The target is chemotaxis protein CheW from a Methylobacteriaceae bacterium.

Target sequence: MLFLLFRLGDDCYALDCARVVEILPLLAIKKMLQAPPGIAGMLNYHGSLVPIVDLSEVALGRPAEARLSTRIVLARHGEEGREPTLFGMIAENATETLRCEPADFEFREGASNAHPGPLLAGPHGPVQRMDISGLLPASVNAFLSGQPAVR

Starting nanobody, numbered sequentially along the chain: QVQLVETGGGLVQAGGSLRLSCAASGRTFSNSTMAWFRQAPGTEREFVALINSGGRTRYADSVKGRFVISRDNDKNMAYLQMNSLKSEDTAIYYCGAFPVPINVTNPNLDFYDYWGQGTQVTVSS

Predicted structure:
């Protein structure tokens, strides 16, 4: 399986690429003056406006650092059997991938801070496995899923 | 999906101690950041402490050194040990859950999807 590596503060994560559409450089994002917390704005992706979540803002309460290694990860949001929507996530240090099996993740005691769930020995220390499913809080998911219809 | 129930509130003299408990039911507790917030009459709900799914903690400056947050994932419990209580600590204490499997340190109440009903803590002079 292919995983995208990224950071939130001092912690490293491996995101399952199964729902990842594309990894973009940190492009200019149109800010929304009335965006809910955690939404950085909208990106024009091939003529469609795509909402962009700032993962550092959601997890840490601060914007992602605008470094060359910061990327926009485009992914599909929604469950199988429903119409998926396209969204983006700003993720720091999102420049490396890791090919491994899910069974290669293991817990490490005393070597790092405790992590929720399985850990993998990564190129730069322990890495926690993640799926896009359930990554975001309900307020962010509600924004991504629903726009009021013009009537 | 997650129900939260706080217990352990009550009346205590200044300088005393209380231990609050938050029982979680429903979906997996171990994937959530758990937090305590409090609200005194006429004020906004304010952050007290959090413990994320990885066990990292954060405290409001007003309680740092006096309160200790902990969790027991086997029992689906979060705890707030409150020591050296002051009259300023009098409030309704709410347990909240940020239900994502990452190491959250964000105290913004808007991201906590689940809340308990609250438990009253009253510190007498």
């Amino acid at each position: 399986m292919l995983f995208l590596l990224f950071r939130l503060g001092d912690d490293c994560y491996a995101l399952d690429c199964a729902r990842v559409v594309e990894i973009l450089p940190l492009l200019a994002i149109k800010k929304m003056l009335q965006a809910p917390p955690g939404i950085a704005g909208m990106l024009n992706y091939h003529g469609s406006l795509v909402p962009i979540v700032d993962l550092s803002e959601v997890a840490l309460g601060r914007p992602a650092e605008a470094r060359l290694s910061t990327r926009i990860v485009l992914a599909r949001h929604g469950e199988e059997g429903r119409e998926p929507t396209l969204f983006g996530m700003i993720a720091e240090n999102a420049t490396e991938t890791l090919r491994c099996e899910p069974a290669d993740f293991e817990f490490r005691e005393g070597a790092s801070n405790a992590h929720p769930g399985p850990l993998l020995a990564g190129p730069h220390g322990p890495v926690q496995r993640m799926d896009i499913s359930g990554l975001l809080p309900a307020s962010v998911n509600a924004f991504l899923s629903g726009q009021p219809a013009v009537r | 999906q997650v129900q939260l129930v706080e217990t352990g509130g009550g009346l205590v003299q200044a300088g005393g101690s209380l231990r609050l408990s938050c029982a979680a039911s429903g979906r997996t507790f171990s994937n959530s950041t758990m937090a305590w917030f409090r609200q005194a009459p006429g004020t906004e709900r304010e952050f007290v402490a959090l413990i994320n799914s990885g066990g990292r903690t954060r405290y409001a400056d007003s309680v740092k050194g006096r309160f200790v947050i902990s969790r027991d994932n086997d029992k689906n419990m979060a705890y707030l040990q409150m020591n050296s209580l002051k009259s300023e600590d009098t409030a309704i204490y709410y347990c909240g859950a940020f239900p994502v499997p990452i190491n959250v340190t964000n105290p913004n109440l808007d991201f906590y999807d689940y809340w308990g009903q609250g438990t009253q803590v009253t510190v007498s002079s």

All structures here are predictions, and every effect on binding is computed from them rather than measured.

## Step 1: CDR2 and CDR3

The first variant is S53A/G54F/F98W/D110L. In the binder's CDR2, Ser53 rests on target Pro116 and Gly54 grazes Ala114. In CDR3, Phe98 and Asp110 lie against target Pro137 and Pro37, respectively. The variant is predicted to bind worse and is dropped. Trp98 adds target Val58 and Leu110 keeps Pro37, but Ala53 loses its contact, Phe54 only skims the surface, and binder Val100 leaves target Leu136. No single mutation can be blamed.

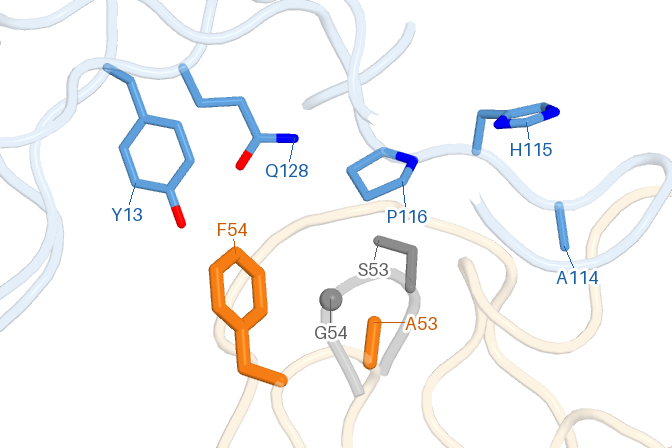
G54F and S53A near target Tyr13, Ala114, Pro116 and Gln128, with old side chains gray, new ones orange and target residues blue. The close-ups each come from a single predicted structure, whose polar contacts are dashed; a bond that most other predictions lack is treated as absent in the text.

## Step 2: Positions 53 and 54

S53Q/G54S changes the same CDR2 pair, next to target Pro116 and Ala114. It is expected to enhance affinity and becomes the baseline. Gln53 still rests on Pro116 and Ser54 only brushes Ala114, so the contacts do not explain the gain.

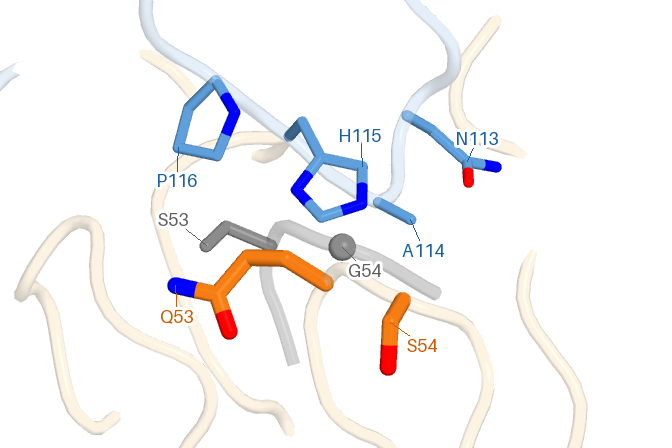
S53Q and G54S beside target Asn113, Ala114, His115 and Pro116.

## Step 3: Positions 53, 98, 102 and 105

Next comes Q53R/F98R/I102W/T105I. Binder Gln53 contacts target Pro116, Phe98 covers Val58 and Pro137, Ile102 sits against Leu8, Tyr13 and Met130, and Thr105 forms a backbone hydrogen bond with Ala59. By the model, the variant is far less likely to bind, and it is discarded. The pose shifts: Trp102 leaves target Leu8 for the stretch from Gln128 to Leu135, Arg98 makes only glancing contact, and binder Val100 loses its packing. Excess bulk at 102 and a charge facing nonpolar residues at 98 are both plausible causes.

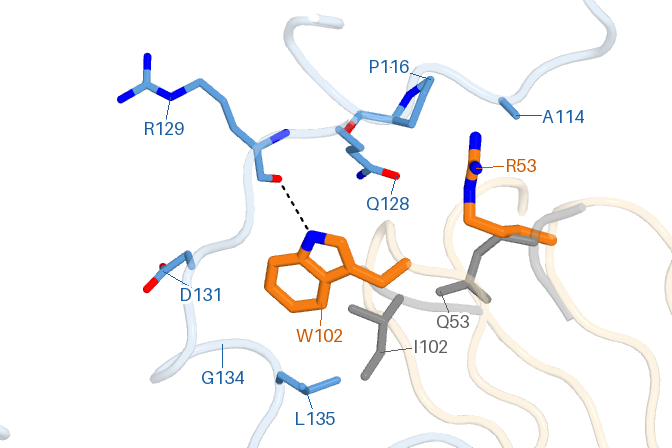
I102W and Q53R with target Pro116, Gln128, Arg129, Asp131 and Leu135.

## Step 4: Four CDR3 positions

I102F/N103Q/T105I/D110A alters the binder residues touching target Leu8, Tyr13 and Met130 (Ile102), Asp11 and Tyr13 (Asn103), the Ala59 backbone (Thr105) and Pro37 (Asp110). The combination is predicted to bind better and is carried forward. Phe102 keeps the isoleucine's partners and also reaches target Val58, Ala59 and Leu135, suggesting that its ring fills this hydrophobic patch more fully. Ile105 adds target Leu60, and Ala110 gains a backbone hydrogen bond to Ser139. Gln103 stays against target Asp11 but no longer hydrogen-bonds to it. This step alone cannot apportion the credit.

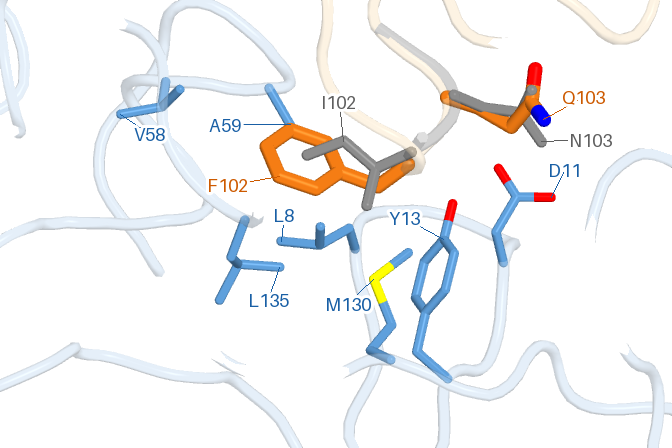
I102F and N103Q among target Leu8, Asp11, Tyr13, Val58, Met130 and Leu135.

## Step 5: Position 99

P99L replaces a CDR3 proline that just grazes target Gly134. The mutation is expected to enhance affinity and joins the baseline. Leu99 has only marginal contact with target Leu136 and Pro137, while binder Asp113 gains a hydrogen bond to Ser139. The benefit may be indirect, since removing proline's ring gives the loop backbone more freedom to settle.

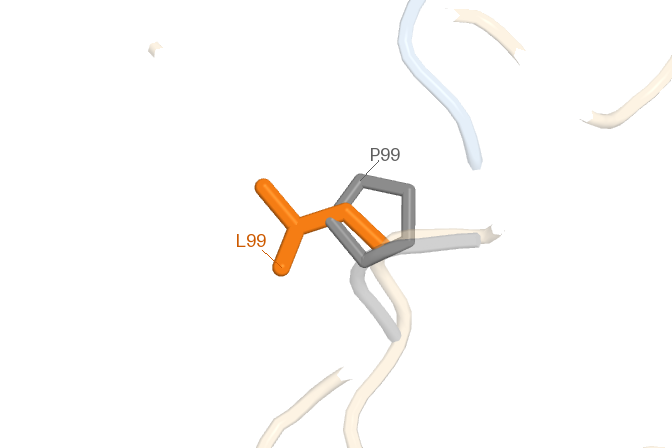
P99L in the binder, with no target residue near enough to be drawn.

## Step 6: Isoleucine at 111

F111I changes the CDR3 ring that lies against target Pro37, Gly38, Val58 and Val140. Predicted binding is much worse, so Phe111 stays. Ile111 hardly reaches target Val58 and Pro137, and binder Val100 and Pro101 lose packing too. A short, branched side chain apparently cannot span this site or support the rest of the loop.

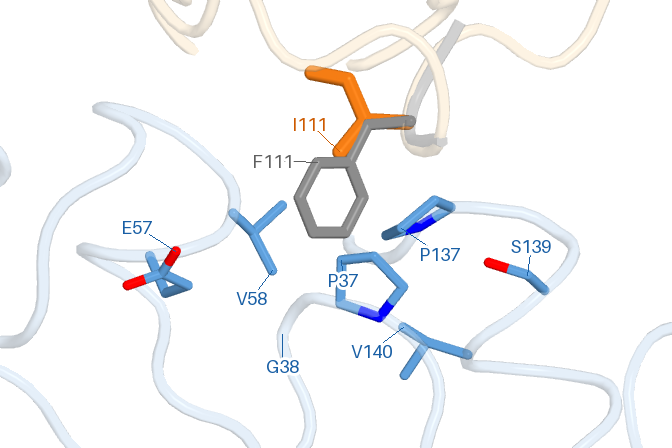
F111I with target Pro37, Gly38, Val58, Pro137 and Val140.

## Step 7: Methionine at 111

F111M places a flexible, unbranched side chain at the same site. It is expected to reduce affinity and is not kept. Met111 retains target Pro37 and Val58 but misses Gly38 and Val140. Its length may explain why it fares better than isoleucine, though it lacks the breadth of a ring.

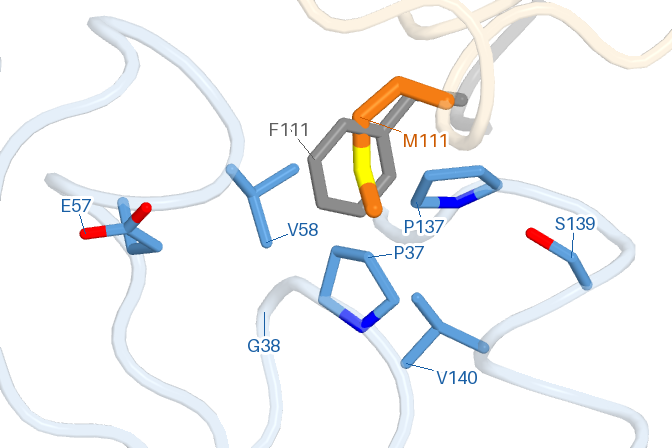
F111M with target Pro37, Gly38, Val58 and Val140.

## Step 8: Position 106

N106Y replaces a CDR3 asparagine that hydrogen-bonds to the backbone of target Glu57, Val58 and Ala59 and touches Leu60 and Gly61. The model makes this variant much less likely to bind, and the baseline stands. Tyr106 still contacts Leu60 and Gly61, but the hydrogen bonds are gone. A small amide probably suits the exposed backbone at this helix end in a way a bulky ring cannot.

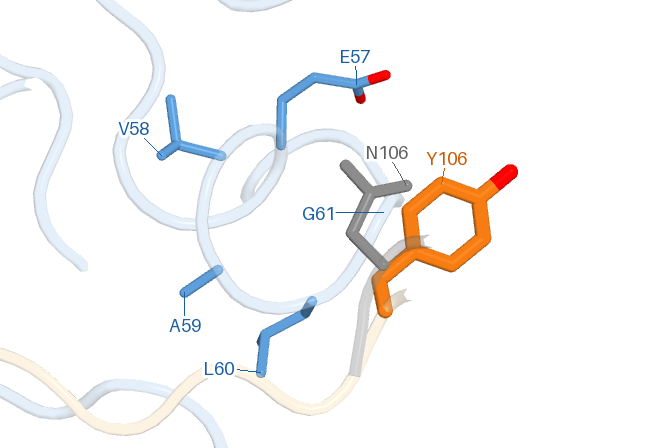
N106Y beside target residues Glu57 to Gly61.

## Step 9: Positions 98 and 102

F98V/F102V shrinks binder Phe98, on target Val58 and Pro137, and Phe102, in the patch around Leu8, Tyr13 and Met130. The pair is predicted to bind far worse and is rejected. Val98 keeps only target Pro137, and Val102 falls short of Val58, Ala59 and Leu135. Both remain nonpolar, so lost volume is the likely problem, though their separate shares are unknown.

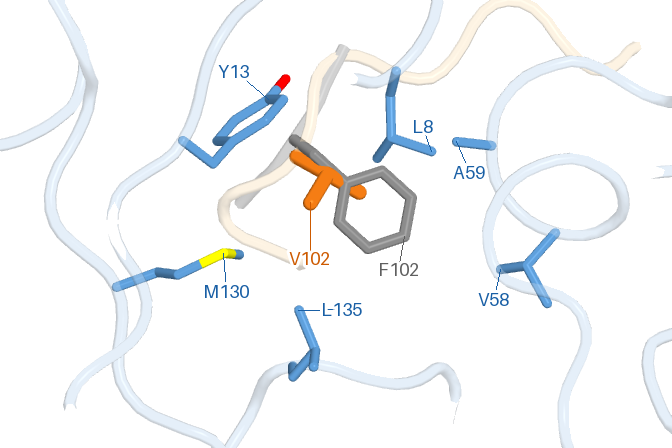
F102V with target Leu8, Tyr13, Val58, Ala59, Met130 and Leu135.

## Step 10: Glutamate at 102

F102E puts a charge in place of the binder ring contacting target Leu8, Tyr13, Val58, Ala59, Met130 and Leu135. Affinity is expected to fall, and Phe102 is retained. The pose shifts, with Glu102 keeping Met130 and Leu135 but leaving the others and hydrogen-bonding to the backbone of target Asp131 and Gly134. Burying a carboxylate is costly, which may drive it away from the patch.

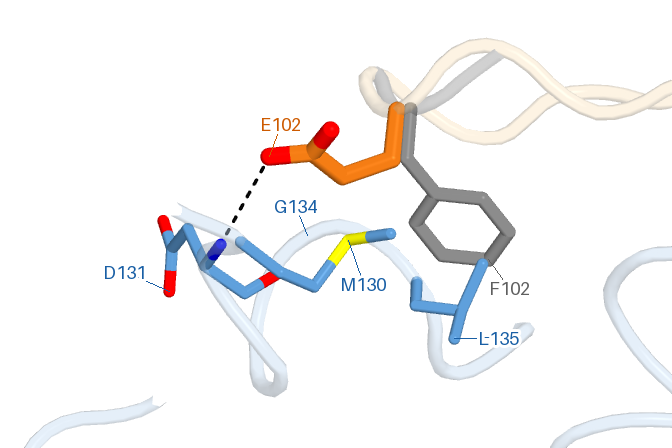
F102E near target Met130, Asp131, Gly134 and Leu135, with the old binder superimposed on the new pose.

## Step 11: Positions 30 and 100

In S30L/V100F, the binder's CDR1 Ser30 starts at the edge of target Pro116, and CDR3 Val100 sits on Leu136 and Pro137. Predicted binding is far worse, and neither mutation is kept. Leu30 has no stable partner. Phe100 spreads onto target Val58, Ala59 and Leu135, while binder Phe102 gives up Val58 and Ala59 for Phe6 and Leu55, and Pro101 loses its hydrogen bond to target Gln128. The rings seem to compete for space, although S30L may also contribute.

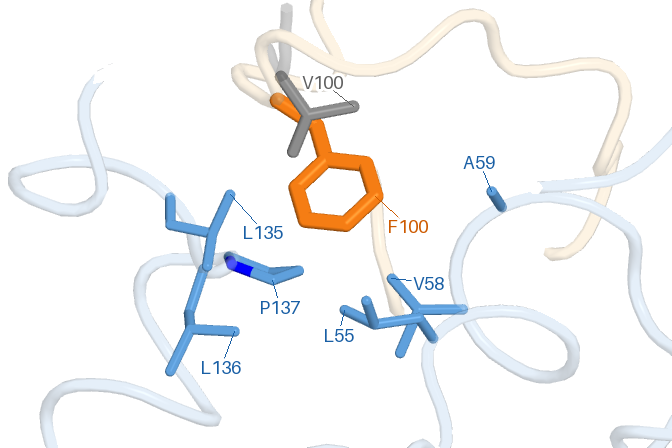
V100F with target Val58, Ala59, Leu135, Leu136 and Pro137.

## Step 12: Positions 31 and 105

N31P/I105G changes CDR1 Asn31, which brushes target Pro116, and CDR3 Ile105, which contacts Leu60 and pairs with the Ala59 backbone. By the model, binding becomes much less likely, so the baseline is unchanged. Pro31 makes no lasting contact, and both Gly105 and binder Asn106 lose their backbone bonds to target Ala59. Glycine's flexibility may loosen this segment, but an effect of the proline cannot be excluded.

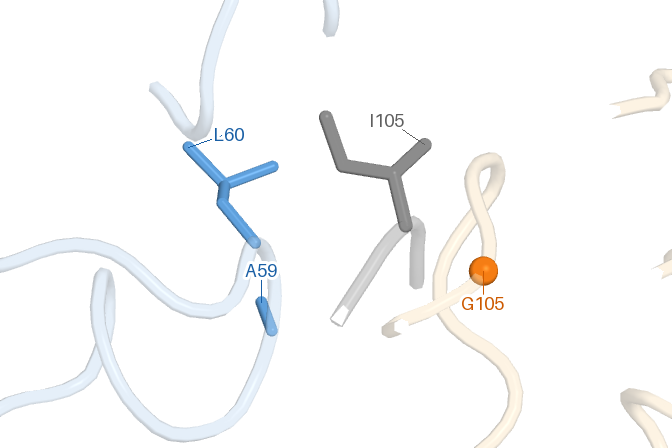
I105G next to target Ala59 and Leu60.

## Step 13: Isoleucine at 102

F102I restores the starting residue in place of the ring that reaches from target Leu8 and Tyr13 to Val58 and Leu135. It is predicted to bind worse and is set aside. Ile102 holds target Leu8, Tyr13, Ala59 and Met130 but not Val58 or Leu135. This isolated reversal supports phenylalanine as a contributor to the gain in step 4, probably through fuller packing.

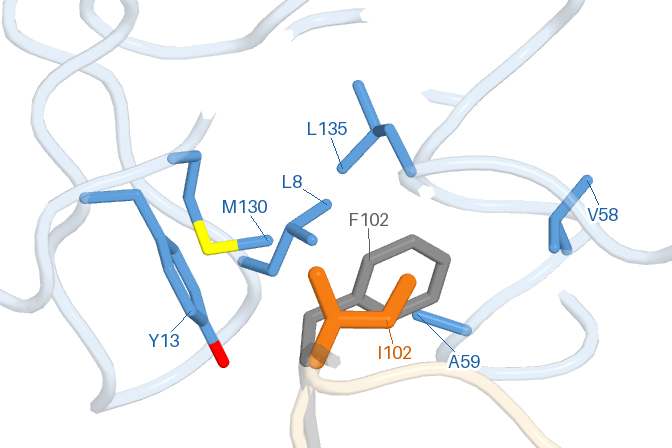
F102I with target Leu8, Tyr13, Val58, Ala59, Met130 and Leu135.

## Step 14: Glutamate at 105

I105E alters the binder residue that touches target Leu60 and bonds to the Ala59 backbone. Expected affinity is about the same, and the baseline keeps Ile105. Glu105 loses Leu60 but preserves the backbone bond, suggesting that the main chain matters more here than the side chain.

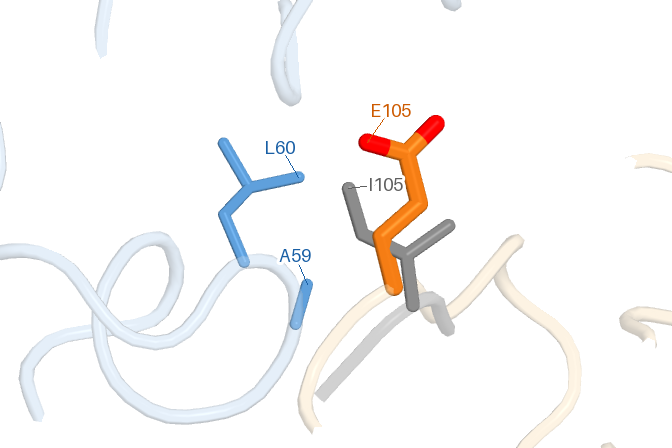
I105E next to target Ala59 and Leu60.

## Step 15: Position 101

P101Y replaces a CDR3 proline that lies on target Met130 and Leu135 and hydrogen-bonds to Gln128 through its backbone. The mutation is expected to reduce affinity and is not adopted. Tyr101 keeps Gln128 and Met130, and trades Leu135 for packing and a backbone bond with target Gly134. Proline's rigidity and compact fit may be worth more than the added bond.

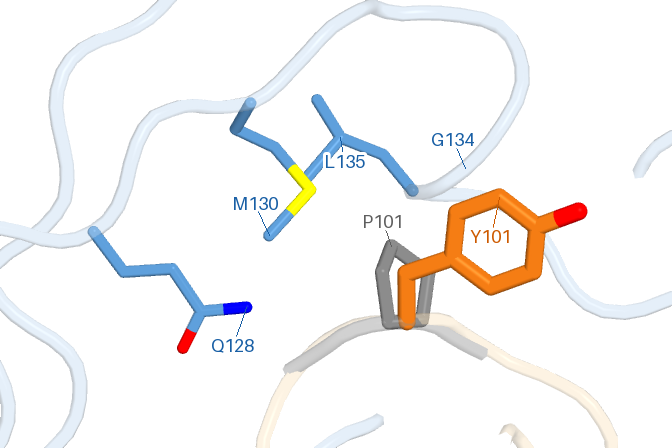
P101Y with target Gln128, Met130, Gly134 and Leu135.

## Step 16: Positions 54, 56, 105 and 113

The next variant is S54E/R56S/I105Y/D113R. Binder Ser54 touches target Ala114, Arg56 forms a salt bridge with Asp11, Ile105 contacts Ala59 and Leu60, and Asp113 hydrogen-bonds to Ala138 and Ser139. The variant is far less likely to bind, by the model, and is dropped. No reliable pose emerges, so its contacts cannot be read. Removing the salt bridge while adding a negative charge to CDR2 is one possible cause.

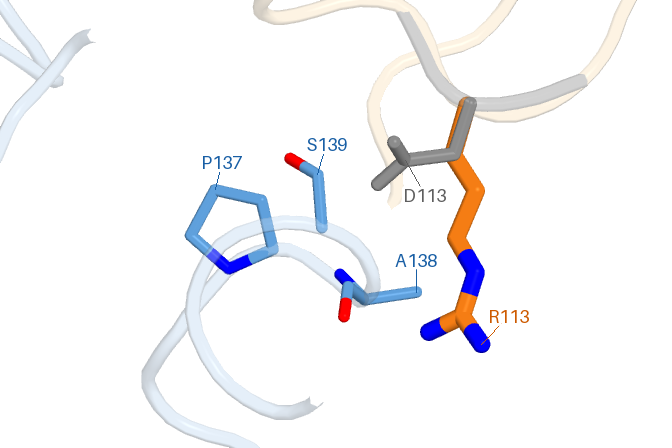
D113R near target Pro137, Ala138 and Ser139, with the variant superimposed on the earlier design's pose.

## Step 17: Positions 56, 58, 100 and 104

R56S/R58Y/V100I/V104I changes binder Arg56, paired with target Asp11, and Val100, on Leu136 and Pro137, along with Arg58 and Val104, which skim Leu60 and Ala59, respectively. It is predicted to bind much worse and is discarded. Ser56 and Tyr58 have no stable partners. Ile100 adds target Leu135 and Ile104 settles on Ala59, but binder Pro101 loses Leu135 and Phe102 loses Val58. The missing salt bridge and crowding within CDR3 could each play a part.

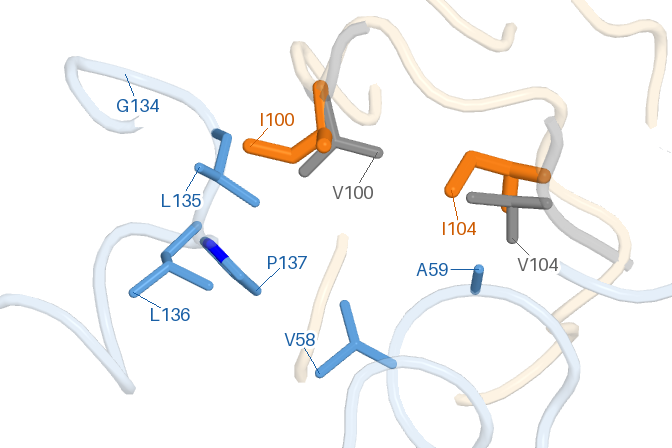
V100I and V104I with target Val58, Ala59, Leu135, Leu136 and Pro137.

## Step 18: Positions 30 and 113

S30N/D113G changes binder Ser30, at the fringe of target Pro116, and Asp113, which hydrogen-bonds to Ala138 and Ser139. Predicted binding is essentially unchanged, and the baseline is retained. Asn30 remains peripheral and Gly113 has no persistent contact, so the aspartate's bonds appear dispensable.

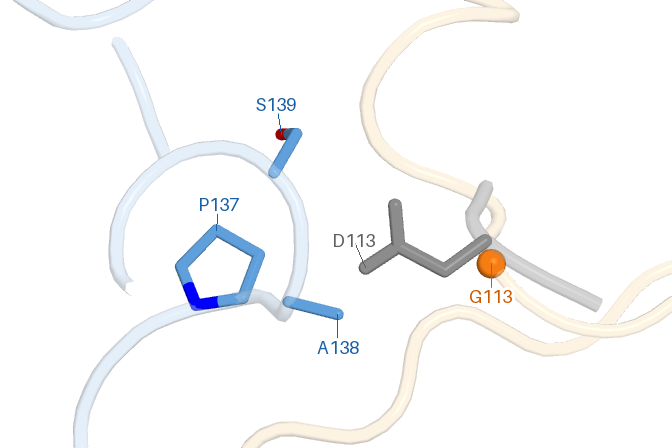
D113G near target Pro137, Ala138 and Ser139.

## Final design and target preferences

The best design is the baseline from step 5, carrying S53Q/G54S/P99L/I102F/N103Q/T105I/D110A. It is predicted to bind far better than the starting nanobody, and its interface is modelled with confidence.

Final sequence: QVQLVETGGGLVQAGGSLRLSCAASGRTFSNSTMAWFRQAPGTEREFVALINQSGRTRYADSVKGRFVISRDNDKNMAYLQMNSLKSEDTAIYYCGAFLVPFQVINPNLAFYDYWGQGTQVTVSS

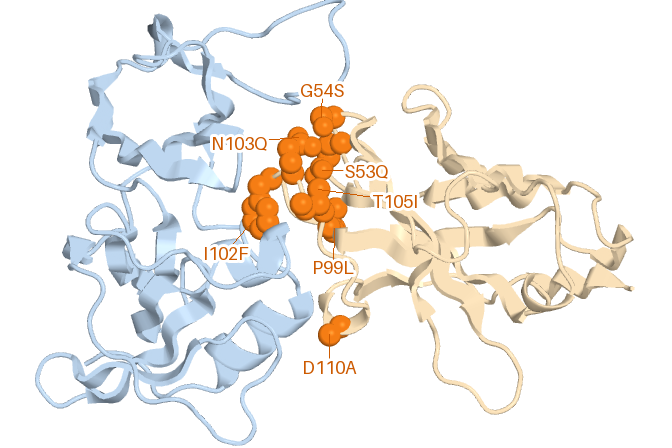
The whole final complex, with the target pale blue, the binder pale orange and side chains that differ from the start shown as orange spheres.

The predictions favor a CDR3 that fits the target's nonpolar surface closely. Phenylalanine is preferred at binder position 102, against target Leu8, Tyr13, Val58, Met130 and Leu135, and at 111, against Pro37, Val58 and Val140. Binder Asn106 supplies a small amide for the target backbone at Glu57 to Ala59, while position 105 accepts isoleucine or glutamate, both of which keep the backbone bond to Ala59. Proline is favored over tyrosine at binder position 101, and leucine over proline at 99.

Binder Phe98, Val100 and the Arg56 salt bridge to target Asp11 also look worth keeping, although they change only alongside other mutations. Binder Asp113 seems less important. The predictions argue against smaller side chains at 102 or 111, a negative charge at 102 and a bulky ring at 106, and, less certainly, against glycine at 105 or extra bulk at 100 that crowds Phe102.